Fitting a nanobody to a cyanobacterial L,D-transpeptidase domain

This site poses a problem of mixed chemistry. Its loops, strands and helices set acidic and basic groups among aromatic rings, so a binder must cover greasy surface while leaving charges paired or in water. The target is a protein from Cyanobacteriota containing an L,D-transpeptidase catalytic domain. All structures and binding effects here come from computation, not experiment.

Target sequence: MLLTRGFKQSLGSLILTASVCLLPTQTIAQAPLAAVLSPTLSAQNDTIASTVRRLEKSKRRWIEIKLSSQRLIAWEGKTPVYAVLISTGKDLTPTSPGVFAIQTRDRYARMRGADYDIADVPYTMYYDGSYAIHGAYWHHNFGTPVSHGCVNVAVNHARWLFNWATIGTPVVVR

Starting nanobody: QVQLVESGGGLVQAEGSLRLSCLVSGDLFDRSSLGWYRQAPGKQREFVARIIDEDDIDYADSVRGRFTISKDNSKKTLYLQMGSLQPEDTAVYYCRLNSLGEYWGQGTQVTVSS

Numbering runs sequentially along each chain, without an antibody scheme. Each round mutates the parent, the best binder so far; CDR1, CDR2 and CDR3 are its binding loops.

Q: How does Asn98 to Arg, in CDR3, look for binding?

A: Poor; predicted binding deteriorates. Asparagine hydrogen-bonds to target Tyr137, whereas arginine reaches target Asp117 and Ala119. Its salt bridge to Asp117 apparently cannot offset losing that bond and binder Arg50's packing on target Tyr108.

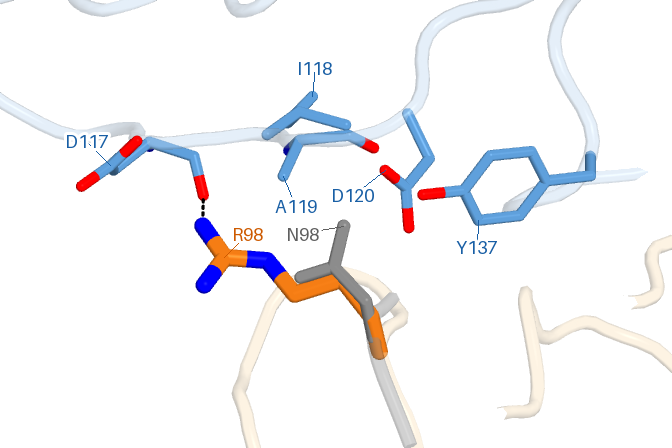
Asn98 to Arg near target Asp117 and Tyr137, with the old side chain gray, the new orange and target residues blue. Throughout, dashed lines are the polar contacts of just the one model drawn; the description keeps to bonds found in a majority of the models.

Q: Is the effect of Arg31 to Gly, Ser32 to Asn and Tyr103 to Ile on affinity positive, negative, or null?

A: Strongly negative in the prediction, with no reliable placement. In CDR1, Arg31 lies against target Trp138 and His140, a contact glycine has no side chain to supply. Ser32 only grazes target Tyr137, and CDR3's Tyr103 makes no lasting contact, but either could shape the loops.

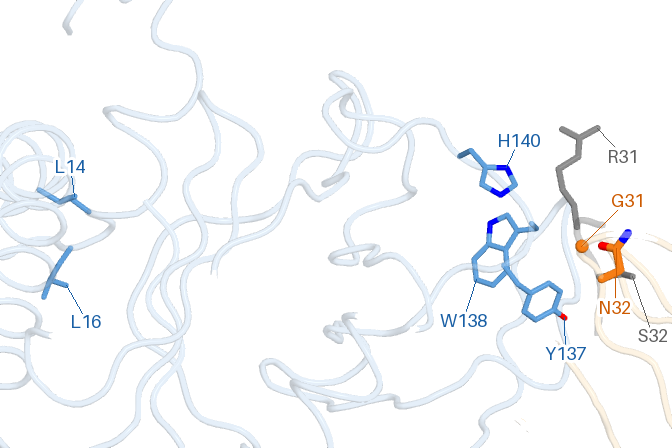
Arg31 to Gly and Ser32 to Asn near target Trp138 and His140.

Q: I'm curious whether Ser32 to Tyr, Asp53 to Gln and Leu100 to Thr leave the target bound more firmly than the parent does.

A: No, far less firmly as modelled, and the docking is uncertain. Ser32 and CDR2's Asp53 are peripheral, while CDR3's Leu100 rests on target Ile118 and Trp138. Smaller, polar threonine may suit that greasy patch badly, though no mutation is isolated.

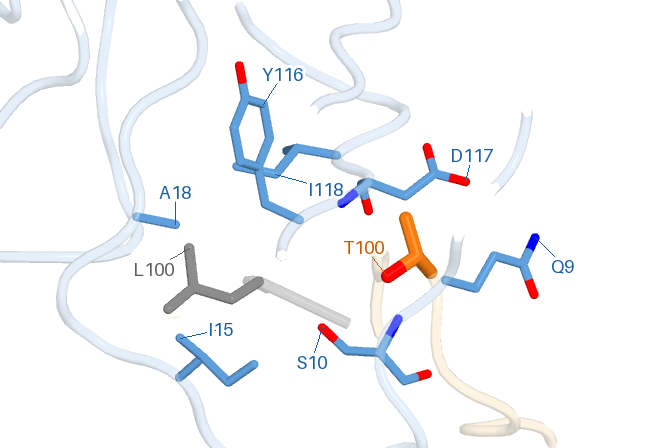
Leu100 to Thr, overlaid on the parent's pose, near target Tyr116 and Ile118.

Q: Could you check whether Asp53 to Tyr gives the target a stronger partner?

A: Yes, a stronger predicted partner, and the new parent. Aspartate hardly reaches target Val155 and Arg159; tyrosine settles against target Tyr137 and Val155, probably burying more nonpolar surface. Binder Ile52 also gains target Tyr108, and binder Ile57 a backbone hydrogen bond to target Arg107, although binder Asp56 loses its salt bridge to target Arg159.

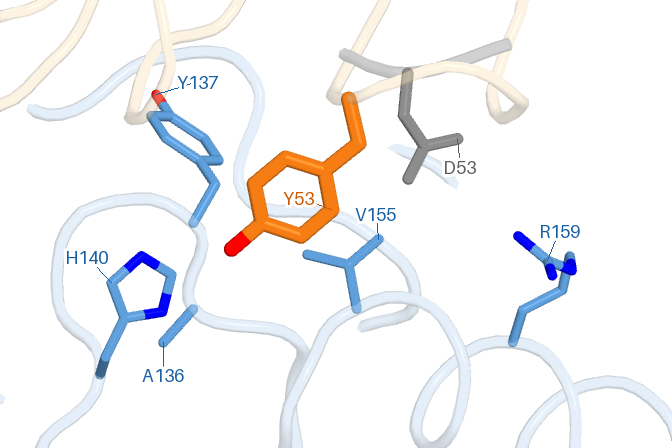
Asp53 to Tyr near target Tyr137 and Val155.

Q: How do Ser32 to Val and Ile57 to Asp look for binding?

A: Poor; computed binding deteriorates. Position 32 still grazes target Tyr137, CDR2 position 57 keeps its backbone bond to target Arg107, and binder Asp56 regains target Arg159. These contacts do not explain the decline.

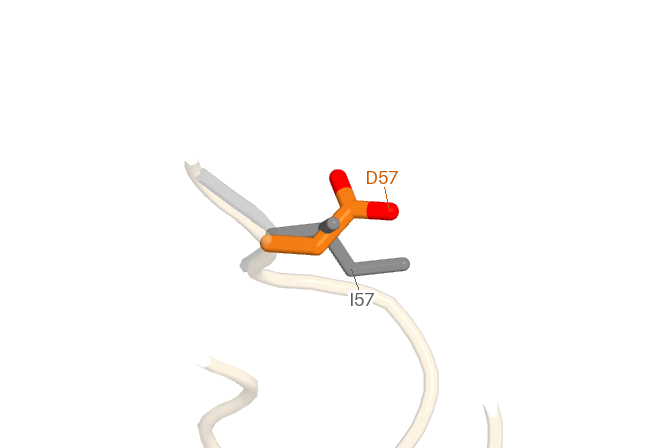
Ile57 to Asp, with no target residue close enough to draw.

Q: What is the effect on affinity of Ser32 to Ala, Ser33 to Asn and Tyr53 to Gly?

A: Sharply negative by prediction, leaving no trustworthy complex. CDR1's Ser33 hydrogen-bonds to target Asp120 beside Tyr137, where asparagine may be too large. Glycine also removes the ring lying on target Tyr137 and Val155.

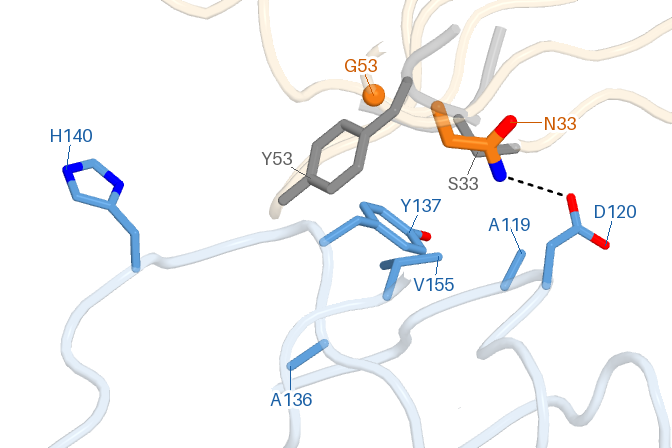
Ser33 to Asn and Tyr53 to Gly near target Asp120, Tyr137 and Val155.

Q: Do Ser33 to Glu and Tyr53 to Thr leave the target bound more firmly?

A: No, much less firmly in the model, which finds no dependable fit. Glutamate would put negative charge beside target Asp120, where serine offers a hydrogen bond, and threonine would cover less of target Tyr137 and Val155. Either could be costly.

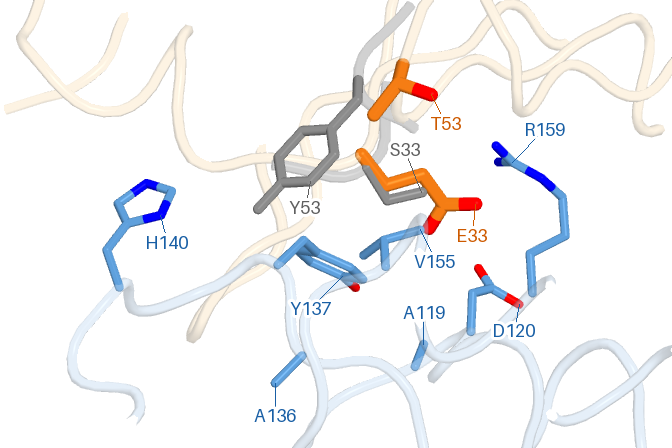
Ser33 to Glu and Tyr53 to Thr near target Asp120, Tyr137 and Val155.

Q: If you have time, could you check whether Arg50 to His makes a stronger partner?

A: No, a far weaker predicted one, with no convincing pose. CDR2's Arg50 lies against target Tyr108 and forms a salt bridge with target Asp120. Histidine is shorter and mostly neutral, so this lone mutation suggests that reach, charge or both matter.

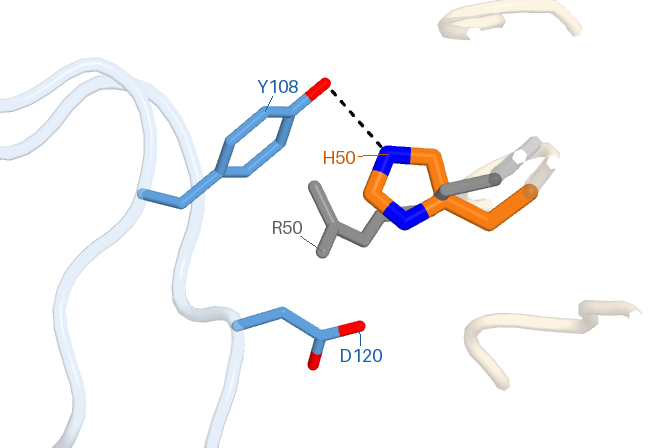
Arg50 to His near target Tyr108 and Asp120.

Q: How does Asn98 to Gln look for binding?

A: Unremarkable, with predicted binding about unchanged, so the parent stays. Asparagine hydrogen-bonds to target Tyr137 and the backbone of Ala119. The longer amide bonds instead to the backbone of target Asp117 and touches Ile118 and Tyr137, while binder Ser33 and Ile52 lose some packing. The trade seems even.

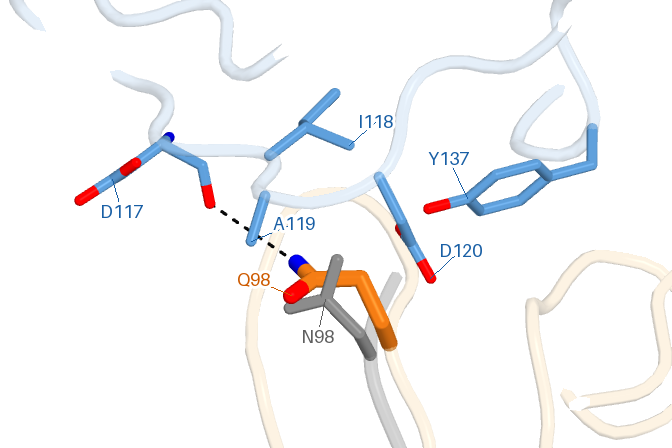
Asn98 to Gln near target Asp117, Ile118, Ala119 and Tyr137.

Q: Is the effect of Ser33 to Val and Asp58 to Ser positive, negative, or null?

A: Heavily negative for computed affinity, with the placement unresolved. Valine lacks the hydroxyl that serine offers target Asp120, and shortening CDR2's Asp58 may weaken its contact with target Tyr108. Their shares cannot be separated.

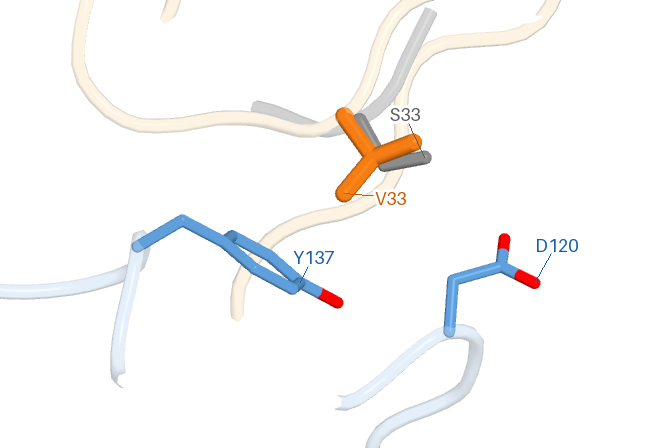
Ser33 to Val near target Asp120 and Tyr137.

Q: I would appreciate your insight: do Arg31 to Asn, Arg50 to Lys and Ser99 to Gly tighten the hold?

A: No, the predicted hold is far looser. Yet Asn31 keeps the hydrogen bond to target His140, Lys50 still meets target Asp120 and Tyr108, and CDR3 position 99 loses only a glancing touch on target Trp138. The contacts leave this unexplained; lysine's smaller charged head or glycine's flexibility might contribute.

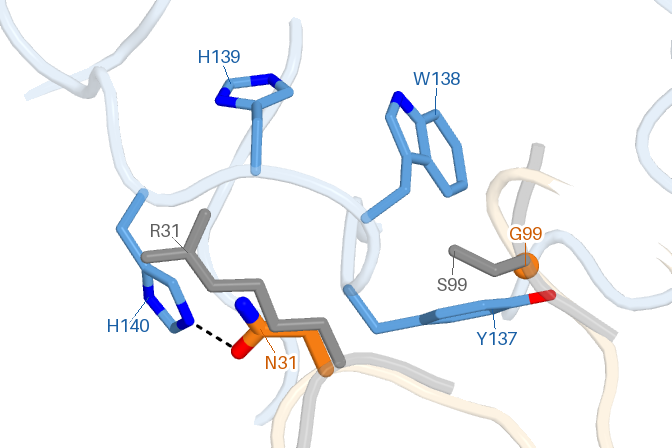
Arg31 to Asn and Ser99 to Gly near target Trp138 and His140.

Q: Do Ser33 to Arg, Ser99 to Asn and Leu100 to Ile give the target a stronger partner?

A: No, a much weaker one by computation, without a credible docking. Arginine complements target Asp120 in charge but may not fit serine's space. Ser99 has little contact to lose, while isoleucine's branching could disturb the fit on target Ile118 and Trp138.

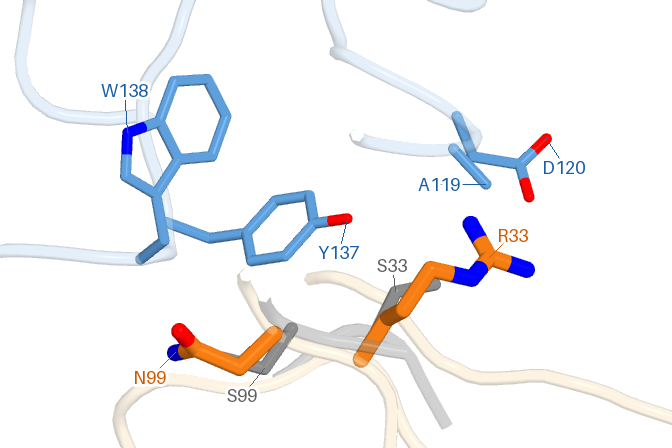
Ser33 to Arg and Ser99 to Asn near target Asp120 and Trp138.

Q: How do Ser32 to Thr, Ser33 to Thr and Ile57 to Leu look?

A: Very poor; predicted binding deteriorates steeply and the pose is doubtful. Threonine retains a hydroxyl for target Asp120, and leucine retains the backbone that meets target Arg107. Added methyl groups may crowd CDR1 against target Tyr137, but the cause is unclear.

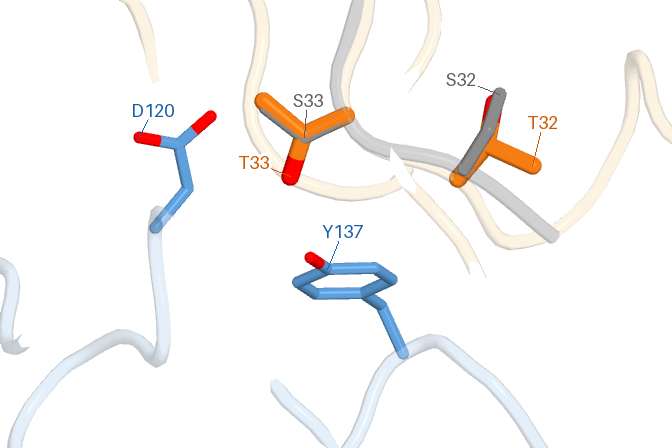
Ser32 to Thr and Ser33 to Thr, overlaid on the parent's pose, near target Asp120 and Tyr137.

Q: Which way do Ser32 to Pro and Arg96 to Tyr move affinity?

A: Far downward in the prediction, with no settled complex. Tyrosine cannot reproduce the salt bridge from CDR3's Arg96 to target Asp120. Proline may also distort the backbone next to binder Ser33.

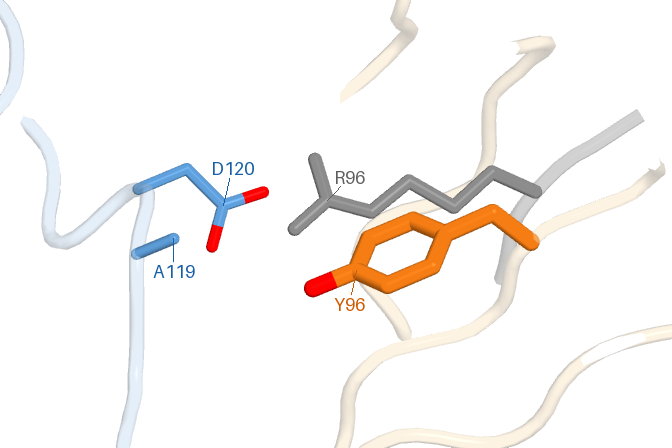
Arg96 to Tyr near target Ala119 and Asp120.

Q: I'm curious whether Arg50 to Leu and Asp58 to Tyr leave the target bound more firmly.

A: No, much less firmly as computed, and the placement is unreliable. Both original residues touch target Tyr108. Leucine, like histidine, gives up arginine's full charge beside target Asp120, which may suffice as an explanation; tyrosine's part is unknown.

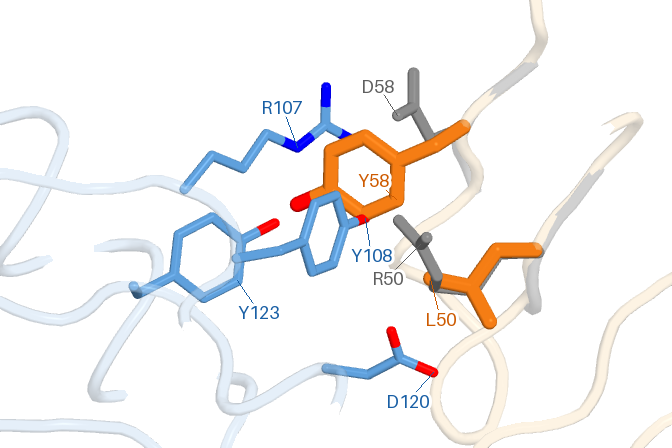
Arg50 to Leu and Asp58 to Tyr, overlaid on the parent's pose, near target Tyr108 and Asp120.

Q: Could you check whether Arg31 to Ile, Asn98 to Gln and Ser99 to Trp make a stronger partner?

A: Yes, a stronger predicted partner, and all are carried forward. Ile31 touches target His140 without arginine's hydrogen bond, and Gln98 again bonds to the backbone of target Asp117. Where serine merely brushes target Trp138, tryptophan packs against it and hydrogen-bonds to its backbone. The pose shifts, bringing binder Leu100 onto target Tyr116 and binder Asp56 to target Val155 and Arg159. Gln98 alone is about neutral, so Trp99 is a plausible but unproven source of the gain.

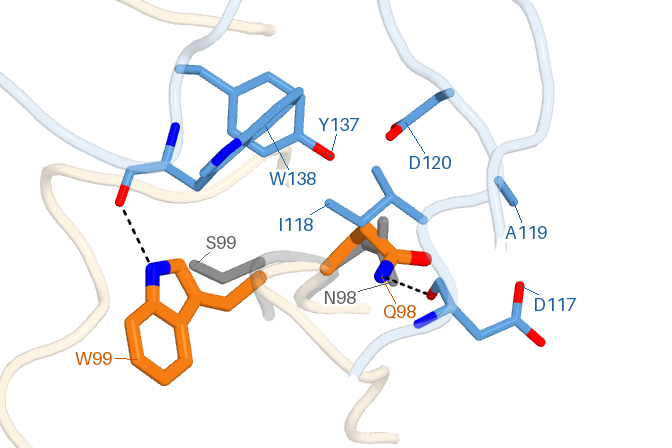
Asn98 to Gln and Ser99 to Trp near target Asp117, Ile118 and Trp138.

Q: How do Ile52 to Thr, Asp56 to His and Leu100 to His look for binding?

A: Very poor; modelled binding falls sharply, with no assured fit. CDR2's Ile52 covers target Pro122, Tyr137 and Val155, and Leu100 covers target Tyr116, Ile118 and Trp138; both replacements are more polar. CDR2's Asp56 also gives up the charge that pairs with target Arg107 and Arg159. Any of these could matter.

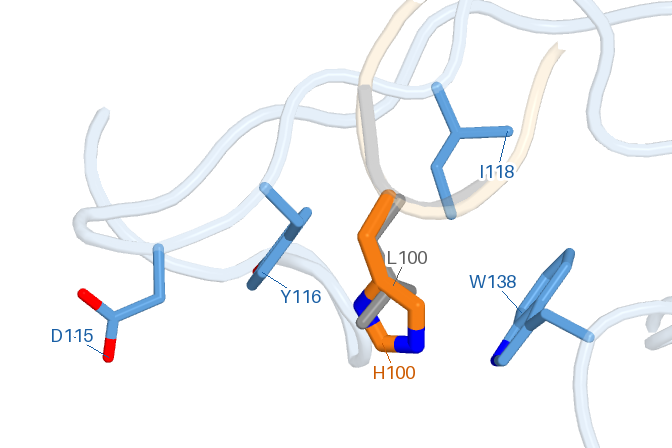
Leu100 to His, overlaid on the parent's pose, near target Tyr116, Ile118 and Trp138.

Q: Is the effect of Tyr53 to His and Ile57 to Phe on affinity positive, negative, or null?

A: Positive in the prediction, and both are kept. Histidine stays on target Tyr137 but leaves Val155, and Phe57 preserves the backbone bond to target Arg107. The pose shifts: binder Asp55 now rests on target Val155 and Asn156 and makes a backbone hydrogen bond with Arg159, while binder Asp55 and Asp56 lose their salt bridges to that arginine. The reseating of CDR2 may explain the gain, but neither mutation can be credited alone.

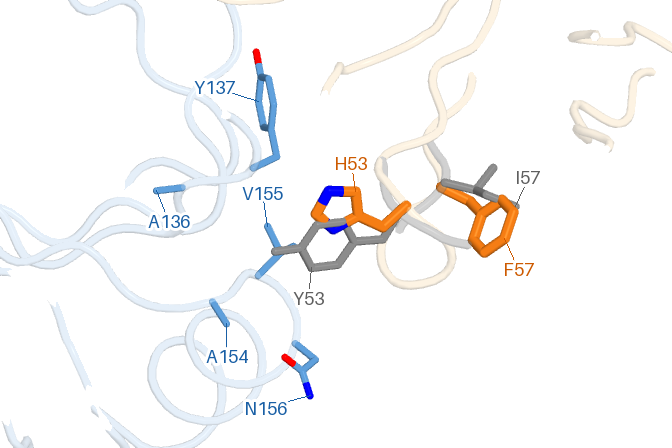
Tyr53 to His and Ile57 to Phe near target Tyr137, Val155 and Asn156.

The best design carries Ile31, His53, Phe57, Gln98 and Trp99. It has a confidently modelled interface and is predicted to bind far better than the start.

Best sequence: QVQLVESGGGLVQAEGSLRLSCLVSGDLFDISSLGWYRQAPGKQREFVARIIHEDDFDYADSVRGRFTISKDNSKKTLYLQMGSLQPEDTAVYYCRLQWLGEYWGQGTQVTVSS

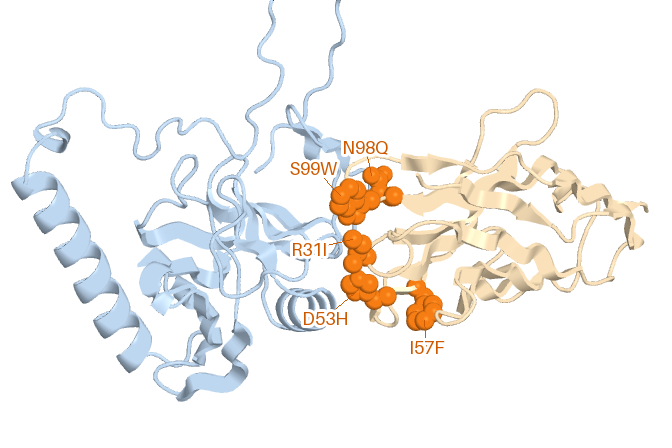
The whole final complex, target pale blue and binder pale orange, with side chains that differ from the start as orange spheres.

The predictions favor meeting target Asp120 with binder Arg50 and the small hydroxyl of Ser33, while retaining Arg96. They favor nonpolar Ile52 and an aromatic ring at binder position 53 against target Tyr137, and acidic Asp56 and Asp58 facing target Arg107 and Tyr108. In CDR3, they favor an amide at 98 for the target backbone, Trp99 against target Trp138, and Leu100 across target Tyr116, Ile118 and Trp138.

They argue against arginine at binder position 98 and against replacing Arg50. Enlarging binder Ser33, removing the ring at 53 and making 52 or 100 polar also look risky, though those changes come only alongside others. An added salt bridge does not by itself ensure better predicted binding here.